The target is a JAB domain-containing protein from Lachnospiraceae.

Target sequence: MEKEHKLKVVSIRLVDDPPLFSKKPLHTSADAVEVIGEELQKYDRELFCILNLRTNGQVINMNIVSTGTLNAALVHPREVFKSAILSNASDIILIHNHPSGNCAPSSLDVQITENLRKCGELLGIPVKDHIIIGSGKAYYSFVENGLLKQTGKSTGMNIAAEKGMNGQTR

Starting antibody Fv, numbered sequentially along each chain: VH: QVQLQQSGAELVKPGASVKLSCKASGYYSNNQFQNWVRQRPEQGLEWIGWILASVGVAQYNEKFKGKATLTTDTSSSTAYMQLSRLTSEDSAVYFCARLDDETFTYYWGQGTLVTVSA VL: DIVMTQSPATLSVTPGDRVSLSCRASQSIGKDLHWYQQKSHESPRLLIKYASELASGIPSRFSGSGSGSDFTLSINSVEPEDVGVYYCQNGSVKKMTFGAGTKLELK

Folding the sequences together gives this model.
Amino acid sequence: MEKEHKLKVVSIRLVDDPPLFSKKPLHTSADAVEVIGEELQKYDRELFCILNLRTNGQVINMNIVSTGTLNAALVHPREVFKSAILSNASDIILIHNHPSGNCAPSSLDVQITENLRKCGELLGIPVKDHIIIGSGKAYYSFVENGLLKQTGKSTGMNIAAEKGMNGQTR
Amino acid sequence: QVQLQQSGAELVKPGASVKLSCKASGYYSNNQFQNWVRQRPEQGLEWIGWILASVGVAQYNEKFKGKATLTTDTSSSTAYMQLSRLTSEDSAVYFCARLDDETFTYYWGQGTLVTVSA
Amino acid sequence: DIVMTQSPATLSVTPGDRVSLSCRASQSIGKDLHWYQQKSHESPRLLIKYASELASGIPSRFSGSGSGSDFTLSINSVEPEDVGVYYCQNGSVKKMTFGAGTKLELK
Repeated sequence: MEKEHKLKVVSIRLVDDPPLFSKKPLHTSADAVEVIGEELQKYDRELFCILNLRTNGQVINMNIVSTGTLNAALVHPREVFKSAILSNASDIILIHNHPSGNCAPSSLDVQITENLRKCGELLGIPVKDHIIIGSGKAYYSFVENGLLKQTGKSTGMNIAAEKGMNGQTR
Repeated sequence: QVQLQQSGAELVKPGASVKLSCKASGYYSNNQFQNWVRQRPEQGLEWIGWILASVGVAQYNEKFKGKATLTTDTSSSTAYMQLSRLTSEDSAVYFCARLDDETFTYYWGQGTLVTVSA
Repeated sequence: DIVMTQSPATLSVTPGDRVSLSCRASQSIGKDLHWYQQKSHESPRLLIKYASELASGIPSRFSGSGSGSDFTLSINSVEPEDVGVYYCQNGSVKKMTFGAGTKLELK
């Protein structure tokens, strides 16, 4: 049967990693962001993650996109949206840490976020927010600071609504 | 090193608008925060906001929202600040300053004097 | 937000004096403290970076010291051209953060 020509056929699947555990119920995407943030604070390097969401804001899963110092090649839209597309996500939340503990966005963080926002618009998978995790309970939300517009329901995204941000960088 | 050249002095009436410019030359990146600062007579430095030319995203001091609008023209390496609804309290020198992402120090333009007088 | 507090507000001196200007951060910022000089009708000029490193072209009569939350700019022997306002800047954050300044003037 060696005289035939082959057309390669493939399947695409997500593979589960060990889960993150929480002692608190995970009812909203804000709950998931808190758990992810606590995990990311343990690392001495930057990790860039996404939280994949359903239309109703329920969490589908979390994907670690890259580890190490962030740059446009490591946080490429193809790599970010790969798990979102395969998960049939309605929208996503971007999450990463600054090991220094300072949660203010770098110029690269702003650039990456805007590029991903544009890609999300084209794909129909909007970026709802970008959360930068600092030390302790410090964080920076792009939505709260006016660098991203709020989309749809924000009940899972709005961790800092209770703190009363005035649009300044922390 | 980046060098920042700002537009000339402006004399305007209350209620008017002005558009100030800040042109970058030398060694720089469009992915550096381009800041704008107000300095009123015998007072300190007030941060107005920054713009990032690479993506056209800006952030403002809440005090200056509705007062200042930041834009860029990447092809001419020029950042702009429009100030609207000017009052005598807006009479000041306005600086542009570019943040060095490695040291977190600033490279400054020479400043533009804006005088609001009836 | 980290507040940068400078003292004194004004310092009157005679040429040749040794002077010290104080800057205090409300939280520790390590050595991420920069000093600028602003002469009348000019933009600020970087004098010292990282608390103690003299910037390029700055005379050796300027020096800086301190770490954590307390910092000092010293001028060994003041010259008439040193008149102006001196600002400290928190270099640990990307948000533009300056002290209120210390005015150095001649008697």

None of these binders was made or tested, and all structures and binding effects are predictions.

## Step 1: light K95H

The light K95H variant was predicted to bind about as strongly as the starting design. Neither lysine nor histidine made steady contact with the target from this spot in CDR-L3, and the mutation was not kept.

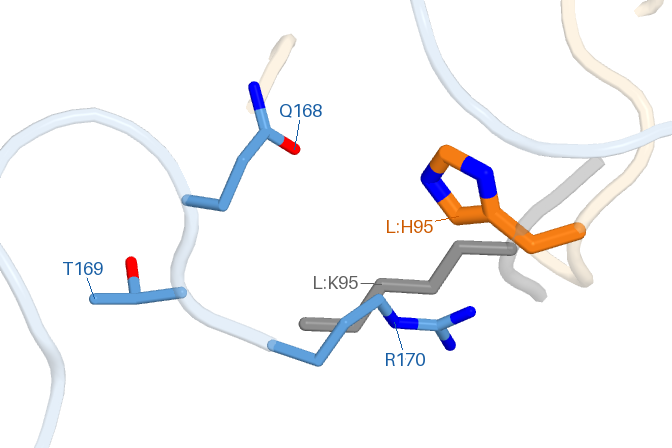
Light K95H with target Gln168, Thr169 and Arg170, showing the old side chain in gray, the new one in orange and the target's residues in blue. These views use one predicted model apiece and draw its polar contacts as dashes; the text counts only contacts that most of the models share.

## Step 2: heavy N31Y

Adding heavy N31Y was expected to make binding far weaker. In CDR-H1, Asn31 had lain against a target helix, hydrogen-bonding to Ser107 through its backbone and also to Gln111. With tyrosine, no reliable binding arrangement emerged, perhaps because the ring could not fit where the small amide had.

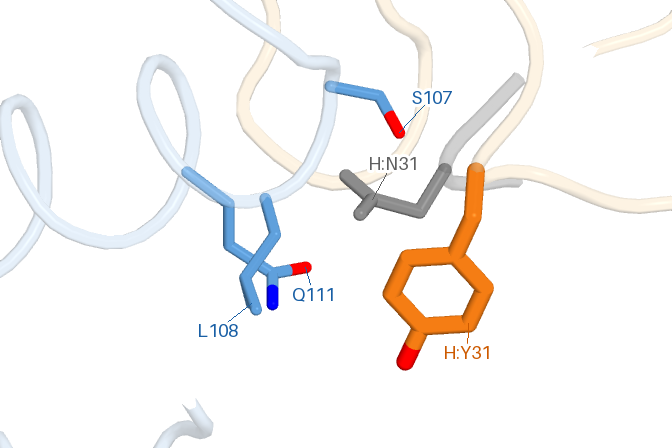
Heavy N31Y with target Ser107, Leu108 and Gln111.

## Step 3: heavy V55K

Carrying heavy V55K, the binder was severely impaired in predicted binding. Val55 in CDR-H2 had rested against target Gln111 and Glu114. A lysine near a glutamate might suggest a salt bridge, but the complex could not be modelled with confidence. This patch may suit valine's compact, branched shape better.

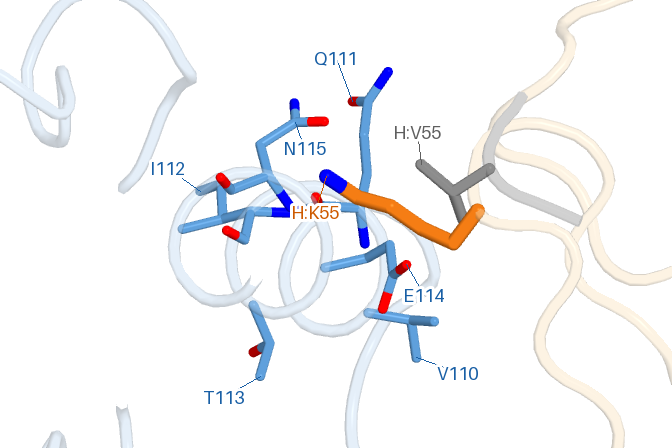
Heavy V55K, overlaid on the earlier design's pose, with target residues Val110 through Asn115.

## Step 4: heavy W50Y

The heavy W50Y variant lost much of the starting design's predicted strength. Trp50 in CDR-H2 had covered two hydrophobic target residues, Val110 and Leu147. Tyrosine left the binder's placement uncertain, possibly because its smaller ring offered too little nonpolar surface.

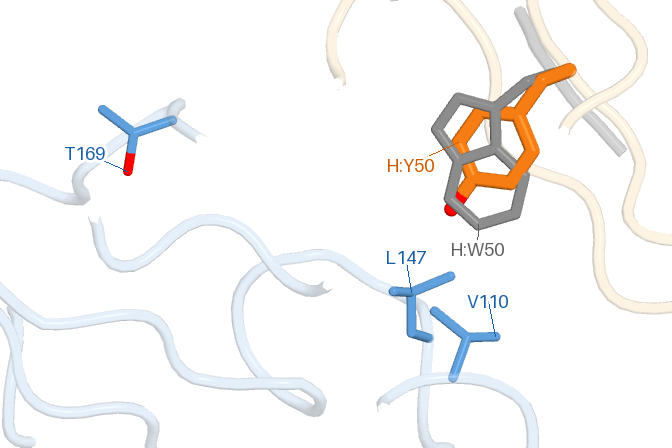
Heavy W50Y with target Val110, Leu147 and Thr169.

## Step 5: heavy F33W

Introducing heavy F33W was predicted to weaken binding sharply. Like Phe33 before it, this CDR-H1 tryptophan pressed against target Ser106, Ser107 and Val110, where a loop enters the helix. However, heavy Asn31 stopped packing against target Ser107, heavy Trp50 left target Val110, and heavy Gln59 lost its hydrogen bond to target Tyr140. The larger ring apparently fitted at its neighbors' expense.

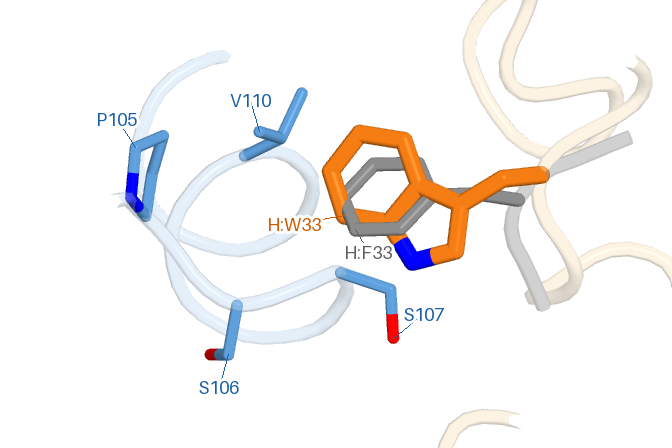
Heavy F33W with target Pro105, Ser106, Ser107 and Val110.

## Step 6: heavy F33S

With heavy F33S, computed binding was much poorer than at the start. No convincing complex formed, and serine was probably too small to replace the ring's contacts with target Ser106, Ser107 and Val110.

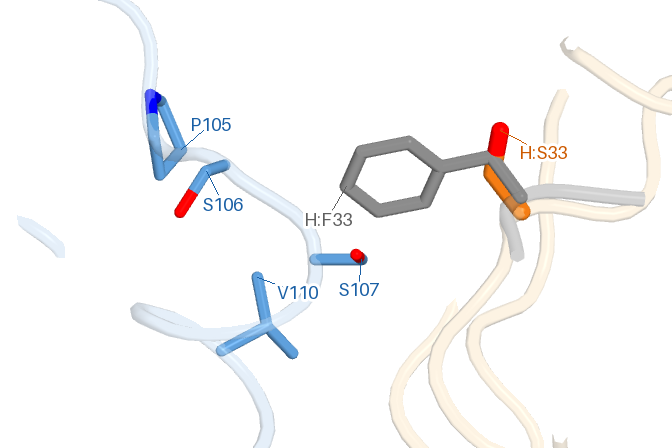
Heavy F33S, overlaid on the earlier design's pose, with target Pro105, Ser106, Ser107 and Val110.

## Step 7: heavy F33M

The interaction made by the heavy F33M variant was also predicted to be far weaker. Methionine is hydrophobic and close to phenylalanine in size, yet it gave no dependable pose. The surface around target Val110 seemed to need the flat, rigid ring itself.

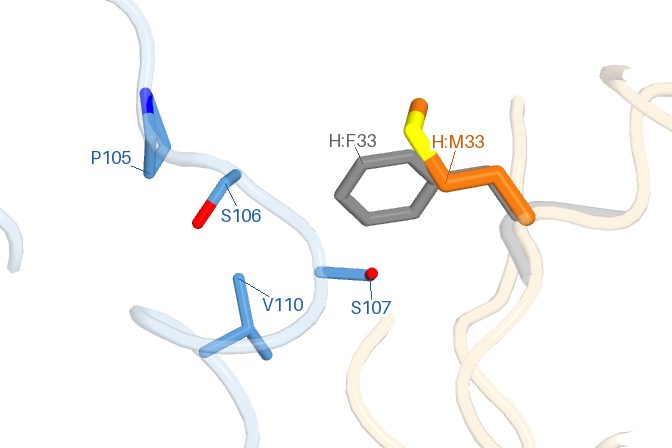
Heavy F33M, overlaid on the earlier design's pose, with target Pro105, Ser106, Ser107 and Val110.

## Step 8: heavy A58T

Adding heavy A58T was expected to tighten binding, and this variant became the best design so far. Both alanine and threonine only grazed target Leu147 from CDR-H2. The binder shifted on the target, and heavy Gln59 gave up its hydrogen bond to target Tyr140. These contacts did not explain the gain.

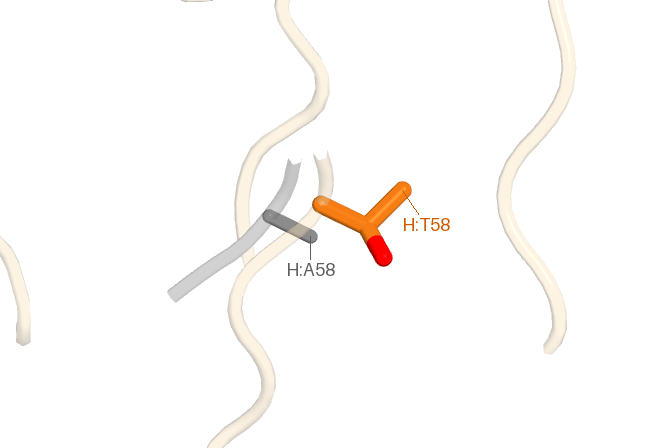
Heavy A58T, with no target residue close enough to be drawn.

## Step 9: heavy V55P and light Y50V

Carrying heavy V55P and light Y50V, the binder fell far behind the best design so far in predicted binding. Pro55 kept valine's packing against target Gln111 and Glu114, while light position 50, in CDR-L2, made no lasting target contact with either side chain. Elsewhere, heavy Asn31 stopped packing against target Ser107 and Gln111. Proline may have distorted its loop, but either mutation could have been responsible.

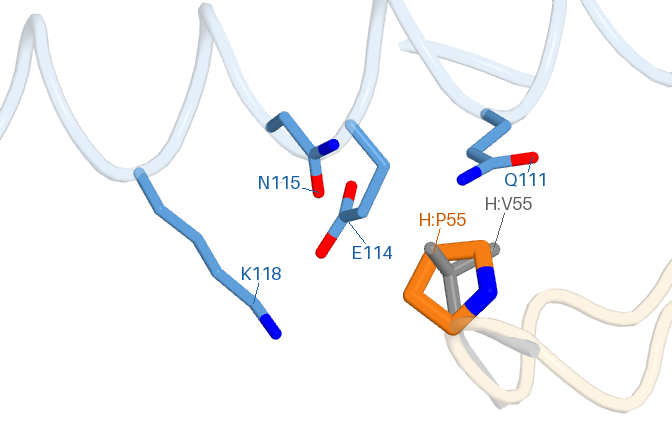
Heavy V55P with target Gln111, Glu114, Asn115 and Lys118.

## Step 10: heavy N31P/Q59T

The heavy N31P/Q59T variant lost a great deal of predicted strength against the best design so far. Pro31 gave up asparagine's contacts with target Ser107 and Gln111. In CDR-H2, Gln59 had hydrogen-bonded to the backbone of target Asn145 and leaned on Leu147, whereas the shorter threonine merely brushed Leu147.

Heavy Ser54 gained a hydrogen bond to target Gln111, and heavy Asp101 gained packing against target Ser106, but these apparently could not offset losses at two sites.

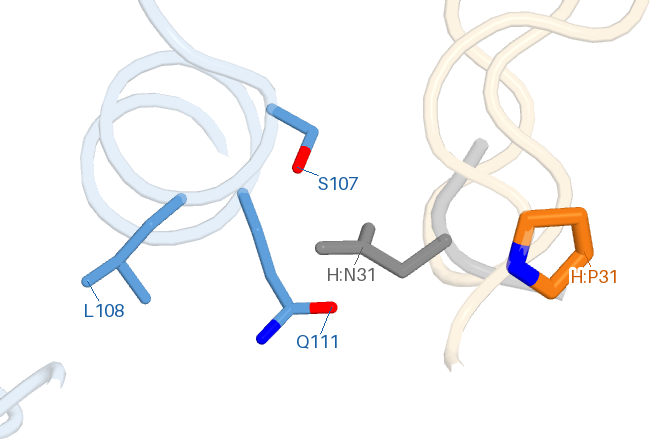
Heavy N31P with target Ser107, Leu108 and Gln111.

## Step 11: heavy L52W/D101G

Adding heavy L52W/D101G was predicted to make binding much weaker. Leu52 in CDR-H2 had sat against target Ser107 and Val110, and Asp101 in CDR-H3 had hydrogen-bonded to that same serine. The variant had no well-defined pose. Crowding by tryptophan, loss of the carboxylate, or both could have been the cause.

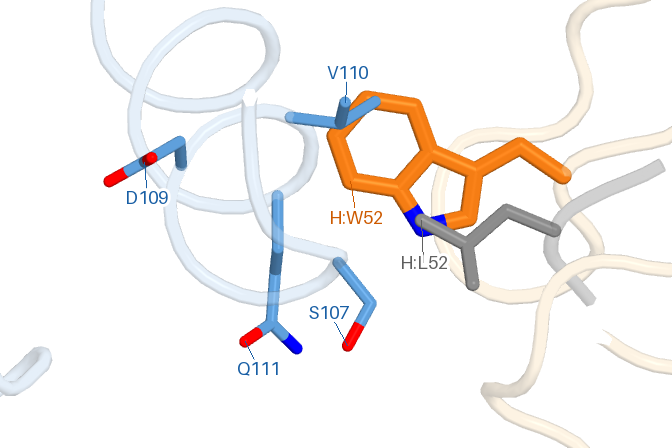
Heavy L52W, overlaid on the earlier design's pose, with target Ser107, Asp109, Val110 and Gln111.

## Step 12: heavy F33I and light S92N

With heavy F33I and light S92N, modelled binding was greatly impaired, and the binder could not be placed reliably. Light Ser92 in CDR-L3 had only skimmed target Ala104, while heavy Phe33 had packed against Ser106, Ser107 and Val110. Given the earlier results at heavy position 33, losing the ring was the likelier cause, though this step did not separate the two.

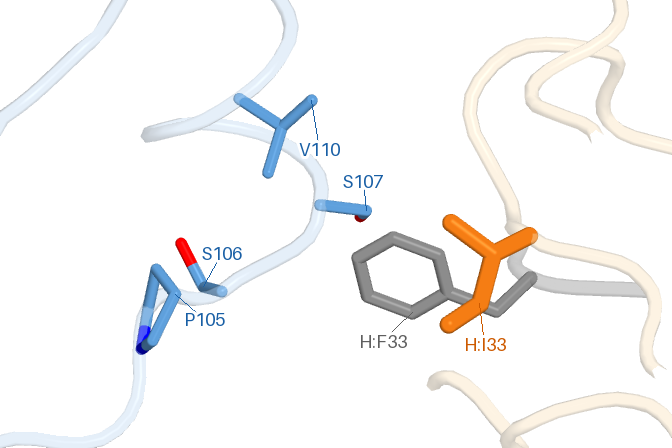
Heavy F33I, overlaid on the earlier design's pose, with target Pro105, Ser106, Ser107 and Val110.

## Step 13: heavy D101L

The heavy D101L variant was computed to bind far more weakly than the best design so far, with no trustworthy pose. Leucine resembles aspartate in shape, but its side chain cannot accept a hydrogen bond from target Ser107. That polar partnership probably helped anchor the binder.

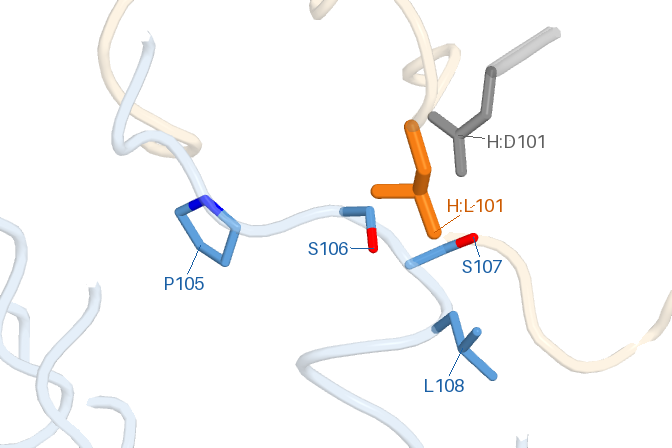
Heavy D101L, overlaid on the earlier design's pose, with target Pro105, Ser106, Ser107 and Leu108.

## Step 14: heavy F33Y

Introducing heavy F33Y was expected to weaken binding substantially. Tyrosine kept phenylalanine's packing against target Ser106, Ser107 and Val110, and even added hydrogen bonds to the backbone of Pro105 and Ser106. The contacts therefore offered no explanation. Burying a hydroxyl may have cost more than the new bonds repaid.

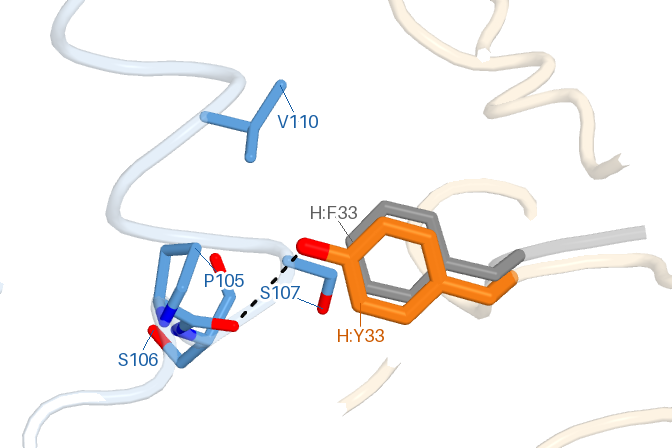
Heavy F33Y with target Pro105, Ser106, Ser107 and Val110.

## Step 15: light K94I

Carrying light K94I, the binder improved in predicted binding and became the best design so far. Lys94 in CDR-L3 had packed against target Pro105 and hydrogen-bonded to its backbone. Isoleucine kept only the packing, and its nonpolar side chain may have suited the proline ring better.

The pose also shifted. Heavy Phe104 came to rest against target Ala104, and the backbone of light Gly91 hydrogen-bonded to target Asn102, while heavy Asn31 lost its packing against target Gln111. This broader hold on the target loop could have contributed.

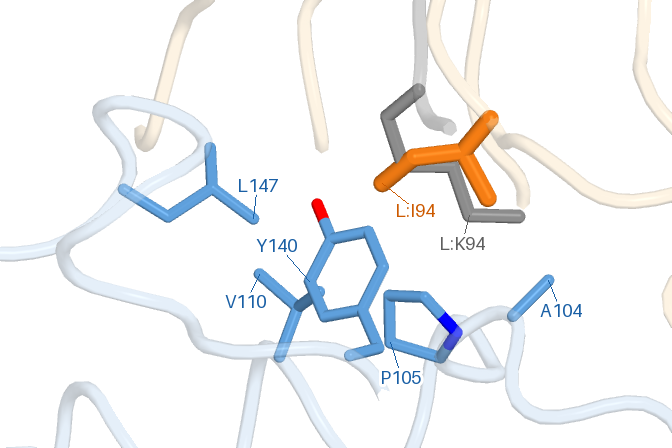
Light K94I with target Ala104, Pro105, Val110, Tyr140 and Leu147.

## Step 16: light S92N/V93S

The light S92N/V93S variant gained predicted strength over the best design so far and replaced it. Ser92 had been only in glancing contact with target Asn102 and Ala104, whereas Asn92 packed against Asn102 and hydrogen-bonded to it. Position 93 stayed at the fringe of target Ala104, and heavy Asn31 regained its packing against target Gln111.

The longer reach of Asn92 was a plausible source of the gain, but the two mutations were not separated. The result also supported heavy F33I as the problem in step 12.

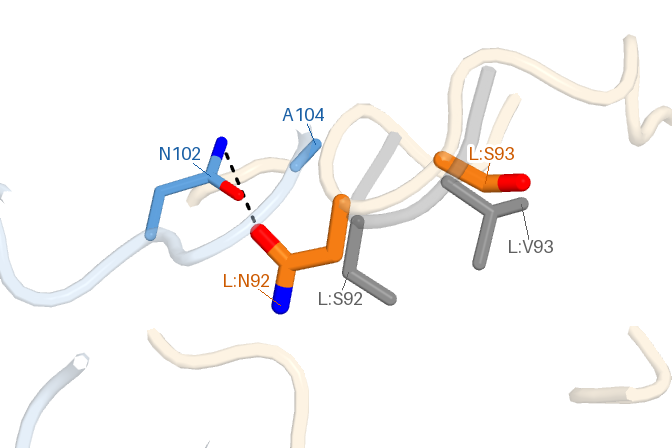
Light S92N/V93S with target Asn102 and Ala104.

## Step 17: light N92T

Adding light N92T was expected to leave binding about the same, and it was not kept. Threonine still packed against target Asn102 but lost the hydrogen bond, suggesting that this bond was dispensable as long as the two residues stayed in contact.

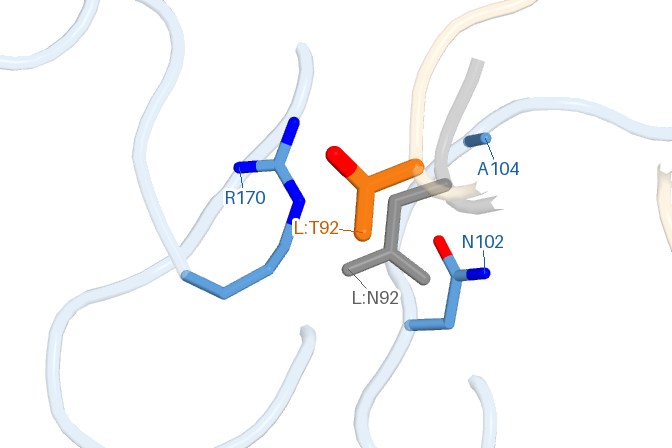
Light N92T with target Asn102, Ala104 and Arg170.

## The final design

The best design overall came from step 16 and carried heavy A58T and light S92N/V93S/K94I. It was predicted to bind far better than the starting design, with a confidently modelled interface.

Final sequence: VH: QVQLQQSGAELVKPGASVKLSCKASGYYSNNQFQNWVRQRPEQGLEWIGWILASVGVTQYNEKFKGKATLTTDTSSSTAYMQLSRLTSEDSAVYFCARLDDETFTYYWGQGTLVTVSA VL: DIVMTQSPATLSVTPGDRVSLSCRASQSIGKDLHWYQQKSHESPRLLIKYASELASGIPSRFSGSGSGSDFTLSINSVEPEDVGVYYCQNGNSIKMTFGAGTKLELK

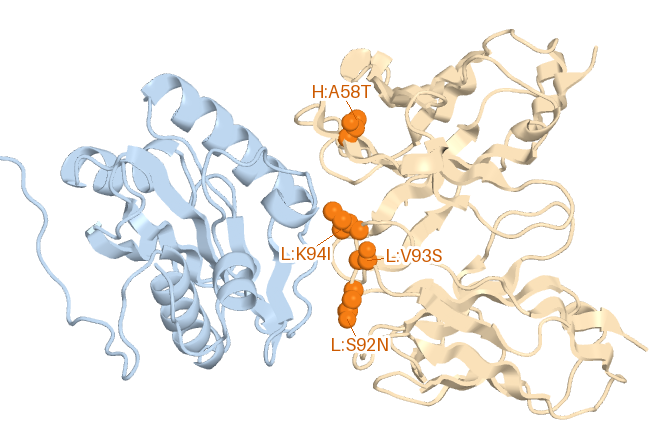
The whole final complex, with the target in pale blue, the binder in pale orange and the side chains that differ from the start as orange spheres.

## What this target wants from a binder

The predictions favored a closely fitted heavy chain around target Ser107, Val110, Gln111 and Glu114. Heavy position 33 needed phenylalanine, with larger, smaller, flexible and hydroxyl-bearing replacements all faring far worse. Heavy Asn31 and Asp101 supplied hydrogen bonds to the helix, and Leu52, Val55 and Val57 supplied compact nonpolar packing. Heavy Trp50 and Gln59 covered target Leu147, with Gln59 also bonding to the backbone of target Asn145. Threonine was favored at heavy 58, for unclear reasons.

The light chain had more room for change along the target loop from Asn102 to Pro105. There, the predictions favored nonpolar isoleucine at light 94 against the proline, and asparagine or threonine at light 92 against Asn102, alongside serine at 93.

They argued against a bulky ring at heavy 31, a smaller ring at heavy 50, lysine at heavy 55 and a hydrophobic replacement for heavy Asp101. Extra hydrogen bonds were a poor guide on their own: heavy F33Y added them and lost predicted strength, while light K94I gave one up and gained.